# Designing a nanobody against Darcynin 1

The target is Darcynin 1 from Fulvivirga marina: MTYSILVLYRATNYWLALSREERGRFFETEIAPIIQKCDERLSIRLFDSEAFHAKTSDFMLVECQNLQDYYYFMEYLRDTELFSKPYIELNDVIIGVENGFQRFEEEEFNKE

The starting nanobody, numbered sequentially along its chain, is: QVQLVESGGGVVQAGGSLRLSCAASGSISDYNIAAWYRQAPGNVRRLVAAIGILGLYTNYEDSVRGRFTISRDNAENTVSLQMNSLKPEDTAIYYCNVINLYIFSSRSSKSWGQGTQVTVSS

Folding the sequences together gives this model.
């Protein structure tokens, strides 16, 4: 079963105060290792939403087969300055199952 | 804006190797990620490999993982792609670019060059 997770967030003033070099160093030393650790179990896509949503500057689409993989990913991120400084504020998290109702109906028909 | 020029492409037999090089017209230090992309006939341009400015981050498309190695020389403003065990499906025009990738959408240097053709014959 594929879960699709929308994680909506915005940059904080702490992030905005960083130089381009500081942002790049933070990503490479703190965030990239987490992404690489999770790469085989999660698919992550990043979207710019500032032009379309008043409070959300960006969102990510995370796809996984097991929500535990998503949970671990977020726990790893929570241990960084992304959340502790913080560099982002979460606005919403939306979890869905692609074709979930259709799959449920198919399974119920097969029991009959 | 940084201009990027790709080289090192050519025709090679399946199983062979090529090394692509990308020379920048100026400093690439304003971009935390350097990357190689490819575009096969009839397809969109897709990421092949990416490397961070510190060399601690790398990302490879699944089909090239273990066969291709991206590297960068920040002092020479160059990016390289060592391609081993080449397959016919690796046939494409290869492009390099520099991007900023944080946890926010990536931003690139805005223009694509001519690329360098890689053709792998079976």
């Amino acid at each position: 079963m594929t879960y699709s997770i929308l994680v909506l967030y915005r940059a904080t003033n702490y992030w905005l105060a960083l130089s381009r070099e500081e942002r790049g160093r933070f990503f490479e030393t703190e965030i990239a290792p987490i992404i690489q650790k999770c790469d085989e179990r999660l698919s992550i896509r990043l979207f710019d939403s500032e032009a379309f949503h008043a409070k959300t500057s960006d969102f990510m689409l995370v796809e996984c087969q097991n929500l535990q993989d998503y949970y671990y990913f977020m726990e790893y991120l929570r241990d960084t300055e992304l959340f502790s400084k913080p560099y982002i504020e979460l606005n919403d998290v939306i979890i869905g199952v692609e074709n979930g109702f259709q799959r449920f109906e198919e399974e119920e028909f097969n029991k009959e | 804006q940084v201009q990027l020029v790709e080289s090192g492409g050519g025709v090679v037999q399946a199983g062979g190797s090529l090394r692509l090089s990308c020379a920048a017209s100026g400093s690439i230090s304003d971009y935390n990620i350097a990357a190689w992309y490819r575009q096969a006939p009839g397809n969109v341009r897709r990421l092949v490999a990416a490397i961070g400015i510190l060399g601690l981050y790398t990302n490879y498309e699944d089909s090239v993982r273990g066969r291709f190695t991206i590297s960068r020389d920040n002092a020479e403003n160059t990016v390289s792609l060592q391609m081993n065990s080449l397959k016919p499906e690796d046939t494409a025009i290869y492009y390099c670019n520099v991007i900023n990738l944080y946890i926010f959408s990536s931003r690139s240097s805005k223009s694509w060059g001519q690329g360098t053709q890689v053709t792998v014959s079976s």

Every structure and binding outcome here is a computer prediction rather than a measurement.

Trial 1. When it comes to L56I in CDR2, predicted binding gets worse, and the starting nanobody remains the working design. Leu56 rests against Glu28, on a target helix, and hydrogen bonds to it through the backbone. With isoleucine, no reliable pose emerges. Branching closer to the backbone may disturb this loop.

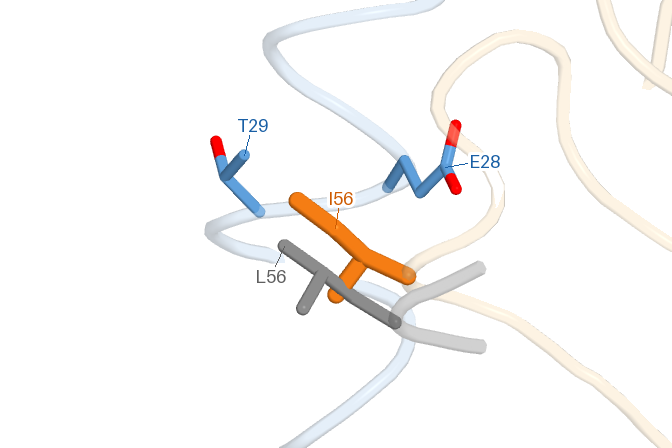
L56I beside the target's Glu28 and Thr29, with the old side chain gray, the new one orange and target residues blue. Each close-up shows one of several predicted models, with close polar atoms joined by dashes; the text goes by what most predictions agree on, which may be fewer bonds.

Trial 2. Judged against the working design, the Y57T variant's predicted hold is looser. Tyr57 in CDR2 makes another backbone hydrogen bond to Glu28 and lies across the target's Glu28, Ala32 and Gln36. Threonine is probably too short to cover that stretch, and the placement becomes uncertain.

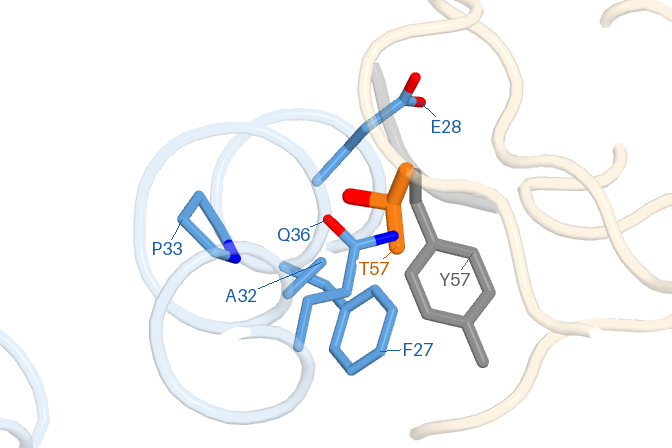
Y57T laid onto the earlier pose, near the target's Glu28, Ala32 and Gln36.

Trial 3. If Y102R is applied to CDR3, binding is expected to go down. Tyr102 leans on the target's Trp15, Arg23 and Gly24, while the variant has no dependable pose. A positive charge beside Arg23 may be unwelcome.

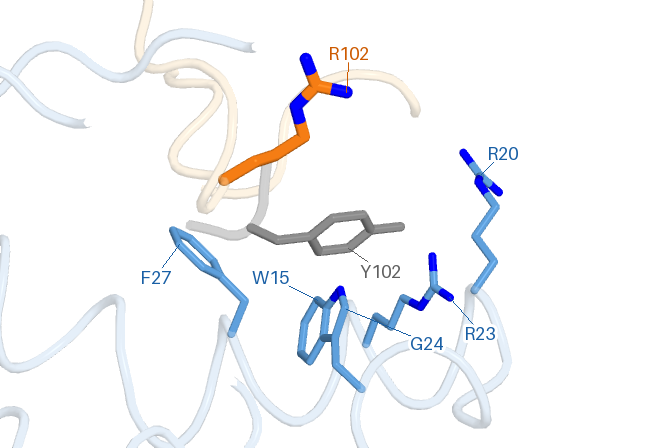
Y102R near the target's Trp15, Arg23 and Gly24.

Trial 4. Applied to this binder, Y57D is predicted to be detrimental. Aspartate removes the ring that covers the target helix and brings a negative charge toward Glu28. Either could explain why the complex is no longer modelled with confidence.

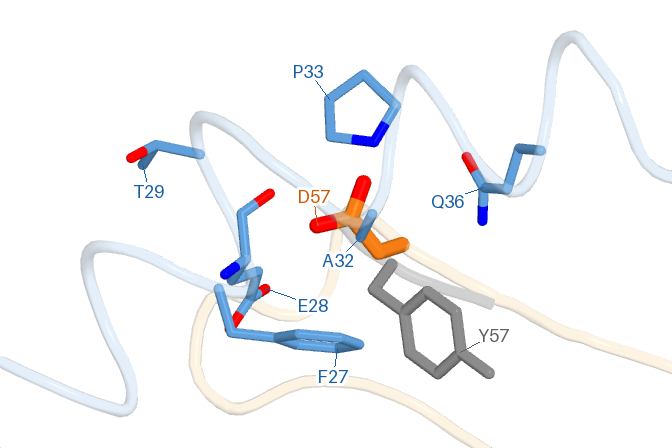
Y57D laid onto the earlier pose, near the target's Glu28, Ala32 and Gln36.

Trial 5. With L54V in CDR2, modelled binding gets worse. Leu54 touches the target's Arg25 and Glu28 and adds a backbone hydrogen bond to the latter. The shorter valine may not reach as well, though its pose is too uncertain to tell.

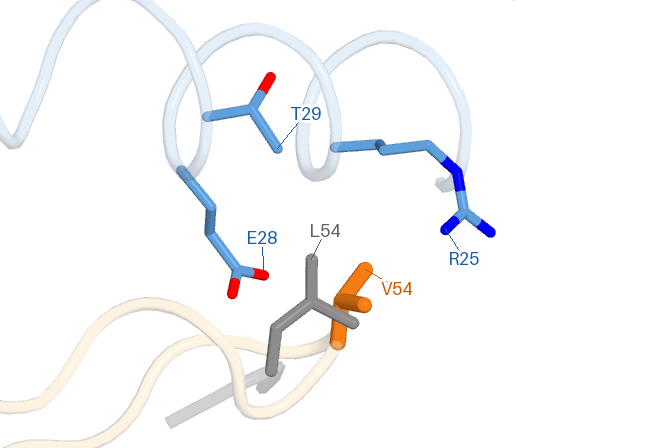
L54V beside the target's Arg25 and Glu28.

Trial 6. The F104W variant's computed grip is looser than the working design's. Phe104 in CDR3 nestles among the target's Tyr9, Ala11, Trp15, Asp58 and Ile88. Tryptophan yields no convincing pose, perhaps because this largely hydrophobic pocket cannot take a bigger ring.

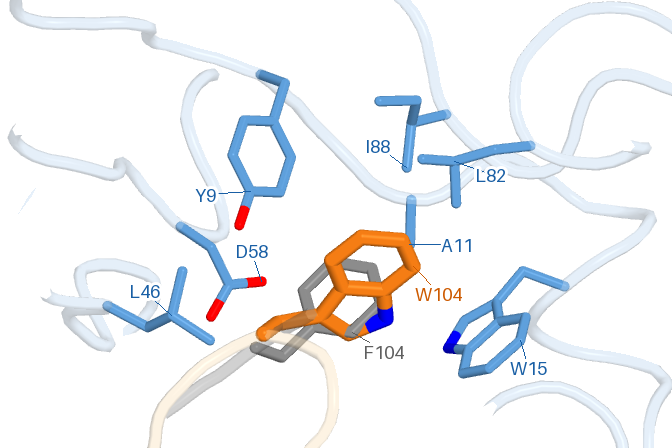
F104W among the target's Tyr9, Ala11, Trp15, Asp58 and Ile88.

Trial 7. If L56P is applied, predicted binding goes down. Proline restricts the backbone and has no amide hydrogen to donate, so it plausibly breaks the bond that Leu56 makes to the target's Glu28. No clear binding arrangement remains.

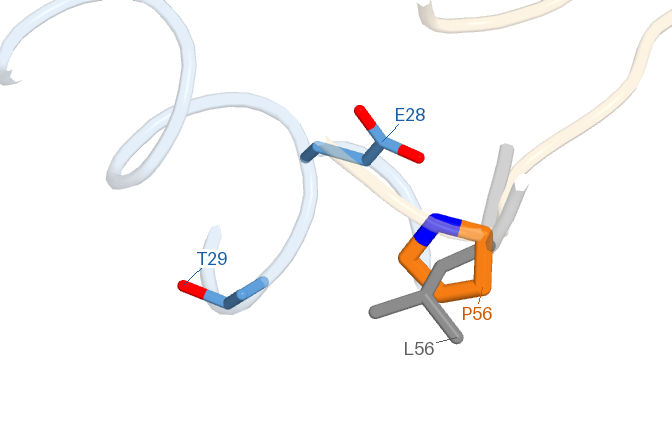
L56P laid onto the earlier pose, beside the target's Glu28 and Thr29.

Trial 8. Y57F is predicted to harm binding. The ring that lies over the target's Glu28, Ala32 and Gln36 survives and only its hydroxyl goes, yet the pose becomes unreliable. The contacts do not explain why that hydroxyl matters.

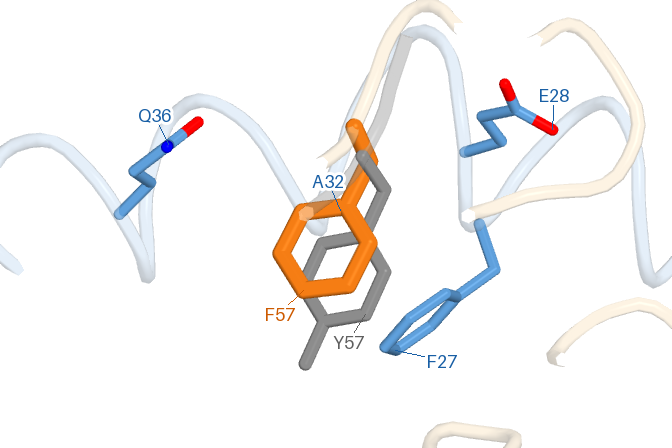
Y57F near the target's Glu28, Ala32 and Gln36.

Trial 9. When it comes to L56I + L101F, predicted binding gets better, and this becomes the working design. In CDR3, Leu101 touches only the target's Phe27, whereas Phe101 also reaches Ile35, Ile44 and Leu46. Ile56 keeps the Glu28 contacts and adds Arg25. The pose shifts: the binder's Tyr37 gains hydrogen bonds to Gln36 and Asp39, while its Thr58 loses one to Gln36 and its Tyr102 leaves Trp15. Since L56I alone fares worse, a better-filled hydrophobic patch is the likely benefit, although L101F is never tried alone.

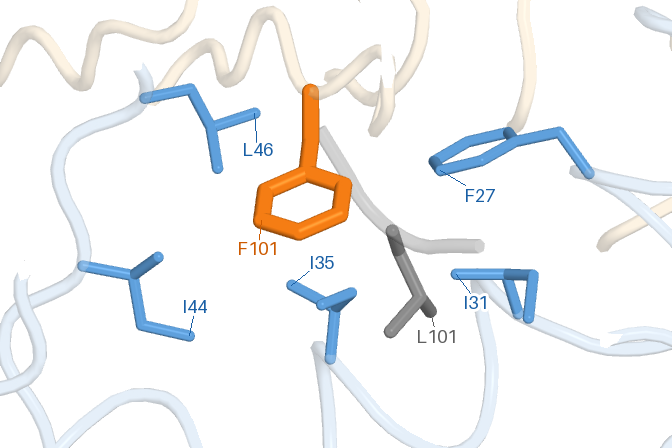
L101F among the target's Phe27, Ile35, Ile44 and Leu46, with the old binder laid onto the new pose.

Trial 10. Judged against the new working design, the I53L variant's predicted hold is neither firmer nor looser, so Ile53 stays. Both residues hydrogen bond to the target's Glu28 through the CDR2 backbone, which likely makes the side chain's branching unimportant.

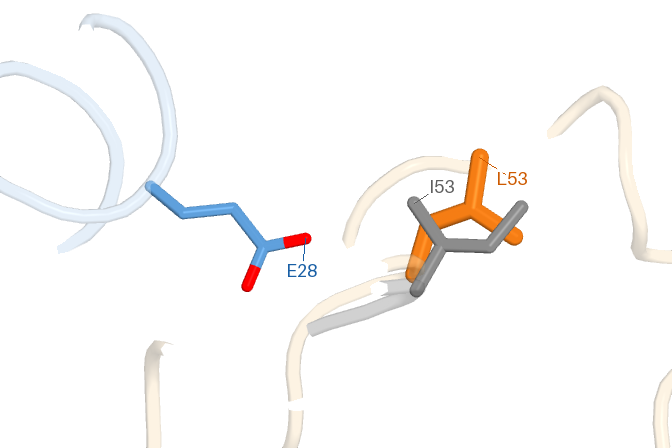
I53L beside the target's Glu28.

Trial 11. If Y102Q is applied, binding is expected to go up sharply, and the replacement is carried forward. In the shifted pose Tyr102 only grazes the target's Leu46, as does glutamine, so direct contacts do not explain the gain. Elsewhere, the binder's Ile33 reaches Ile35, its Ile99 meets Asp39, and its Phe104 takes over Leu82 from Ile103, while Tyr37 loses its bond to Asp39. Swapping an underused ring for a neutral polar side chain may let the loop settle.

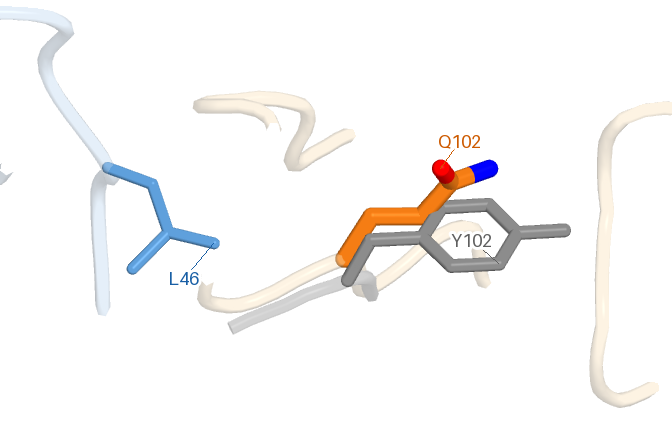
Y102Q near the target's Leu46.

Trial 12. Applied to CDR3, S105G is predicted to be neutral and is left out. Ser105 barely reaches the target's Asp58, while glycine makes a backbone hydrogen bond to it. The binder's Ile103 trades Met60 for Ile31 and its Ile99 leaves Asp39, so gains and losses may cancel.

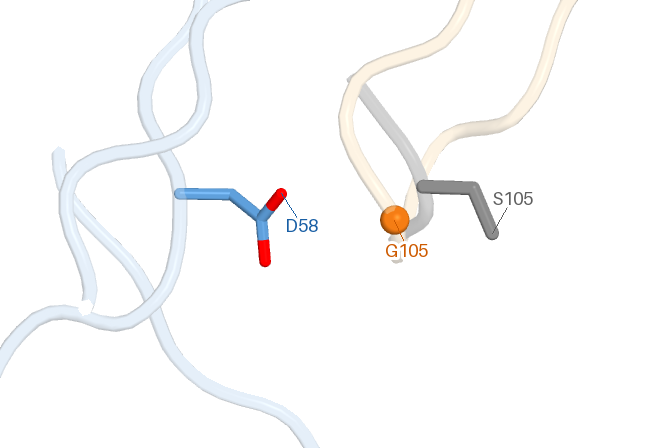
S105G beside the target's Asp58.

Trial 13. With G52P in CDR2, computed binding gets far worse. Gly52 hardly touches the target's Glu28, whereas proline presses against it. The binder's Tyr57 loses both its packing and its backbone bond there, and its Tyr37 lets go of Gln36. Glycine probably supplies the room and flexibility this loop needs.

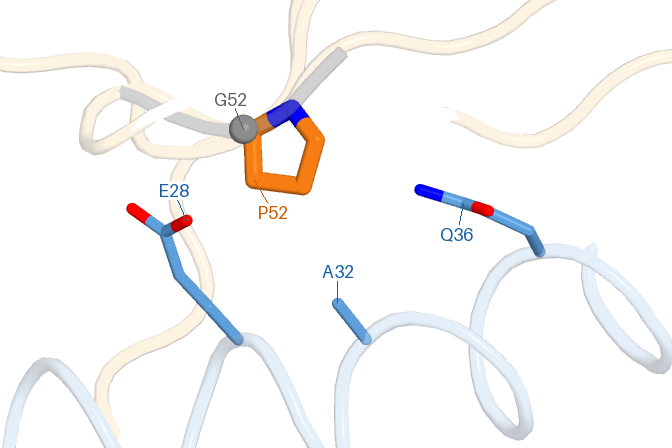
G52P near the target's Glu28, Ala32 and Gln36.

Trial 14. Against the working design, the K110R variant's modelled hold is looser. Lys110 in CDR3 forms a salt bridge with the target's Asp39, but arginine finds no lasting partner despite sharing its charge. The binder's Arg45 also loses a salt bridge to Glu40, and its Ile33 and Ile99 lose packing contacts. Shape seems to matter here as well as charge.

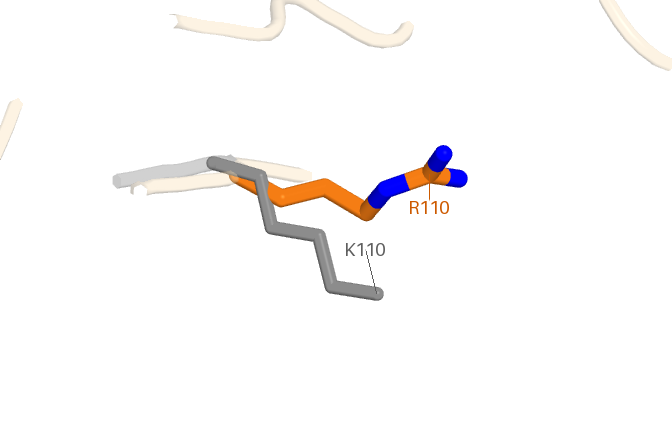
K110R, with the old binder laid onto the new pose and no target residue close enough to draw.

Trial 15. If S108T is applied to CDR3, predicted binding stays flat, and serine is kept. Both residues hydrogen bond to the backbone of the target's Ile44 and rest on Leu46. Threonine also touches the target's Arg45, apparently to little effect.

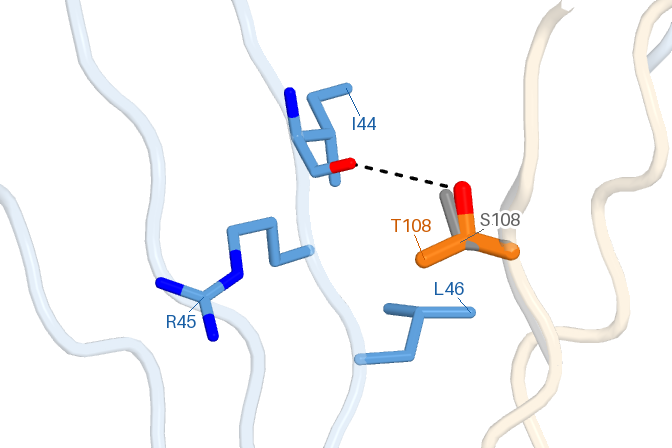
S108T along the target's Ile44, Arg45 and Leu46.

Trial 16. F104V is predicted to be highly detrimental. Phe104 now contacts the target's Tyr9, Arg10, Ala11, Trp15, Leu82 and Ile88, and valine leaves no trustworthy pose. With tryptophan also faring worse, the pocket seems sized for phenylalanine.

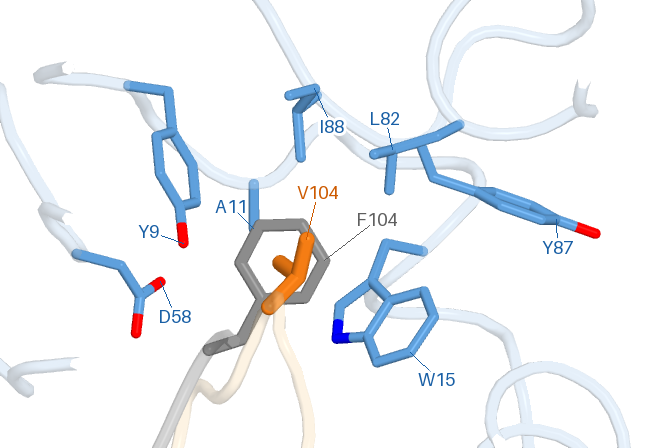
F104V among the target's Tyr9, Ala11, Trp15, Leu82 and Ile88.

Trial 17. When it comes to R107G in CDR3, predicted binding stays about where it was, and arginine remains. Either residue only skims the target's Leu46, so this side chain probably contributes little. The binder's Ile103 regains Leu82, while contacts with the target's Asp39, Glu40 and Asp48 slip away.

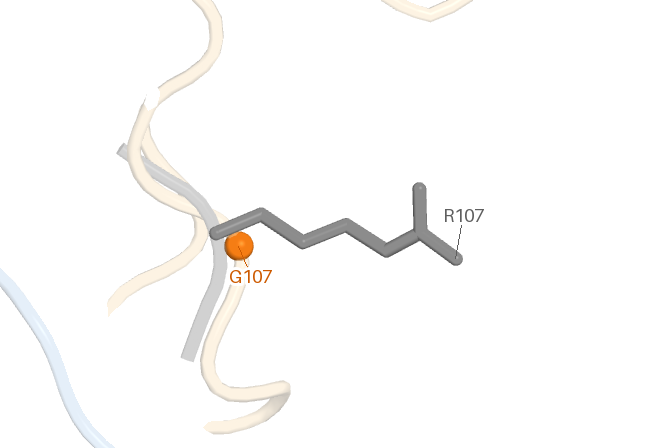
R107G, with no target residue close enough to draw.

Trial 18. Judged against the working design, the S106G variant's predicted hold is firmer, and the replacement is kept. Ser106 in CDR3 lies against the target's Phe47 and Asp48 and hydrogen bonds to Asp58 and the Asp48 backbone. Glycine makes only a backbone bond to Asp58. The binder's Ile103 picks up Leu82 and its Ser108 meets the target's Arg45, while the Glu40 salt bridge and Ile99's contact with Asp39 disappear. The contacts offer no clear explanation, but added flexibility may help CDR3 fit against the target's strands.

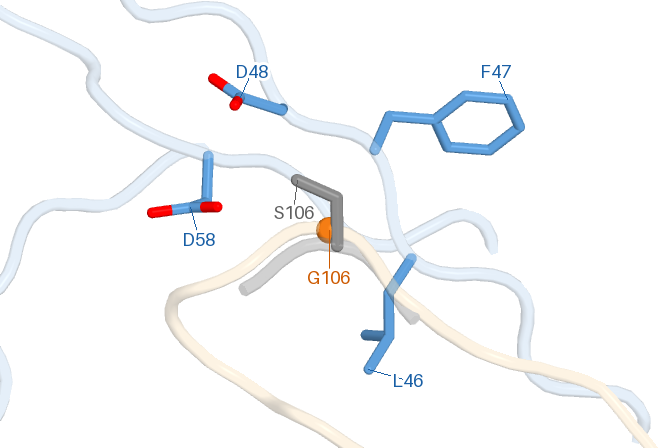
S106G near the target's Phe47, Asp48 and Asp58.

The best design carries L56I + L101F + Y102Q + S106G and is predicted to bind far better than the start, in a confidently modelled pose: QVQLVESGGGVVQAGGSLRLSCAASGSISDYNIAAWYRQAPGNVRRLVAAIGILGIYTNYEDSVRGRFTISRDNAENTVSLQMNSLKPEDTAIYYCNVINFQIFSGRSSKSWGQGTQVTVSS

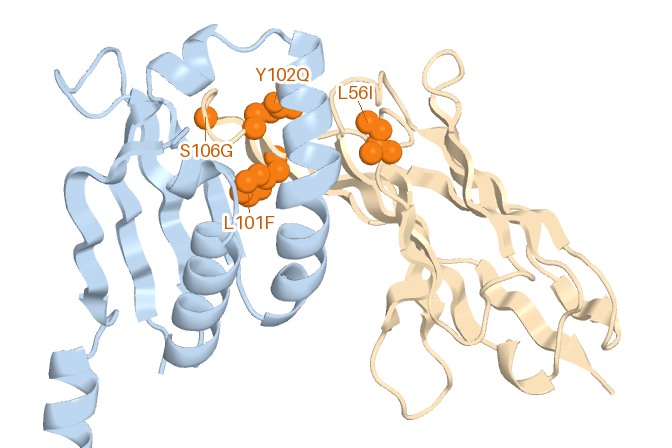
The final complex, with the target pale blue, the binder pale orange and side chains that differ from the start as orange spheres.

For this target, the predictions favor two hydrophobic anchors in CDR3. Phe101 covers the target's Phe27, Ile35, Ile44 and Leu46, while Phe104 fills the pocket around Tyr9, Trp15, Leu82 and Ile88, where both a larger and a smaller side chain fare worse. Between them, the binder's Ile103 packs against Tyr9, Met60 and Leu82, and neutral glutamine is preferred at position 102. Farther along, the predictions favor glycine at 106, bonding to the target's Asp58, a small hydroxyl side chain at 108, and lysine rather than arginine at 110 to pair with Asp39.

In CDR2, they favor a loop that cradles the target's Glu28 with backbone hydrogen bonds from positions 53, 54, 56 and 57. That means keeping glycine at 52, leucine at 54 and tyrosine at 57, with isoleucine at 56 supported only alongside Phe101. Positions 53, 105 and 107 tolerate the replacements tried. The changes to avoid are proline at 52 or 56, shorter side chains at 54 or 57, loss of the Tyr57 hydroxyl and, at least in the starting pose, arginine at 102.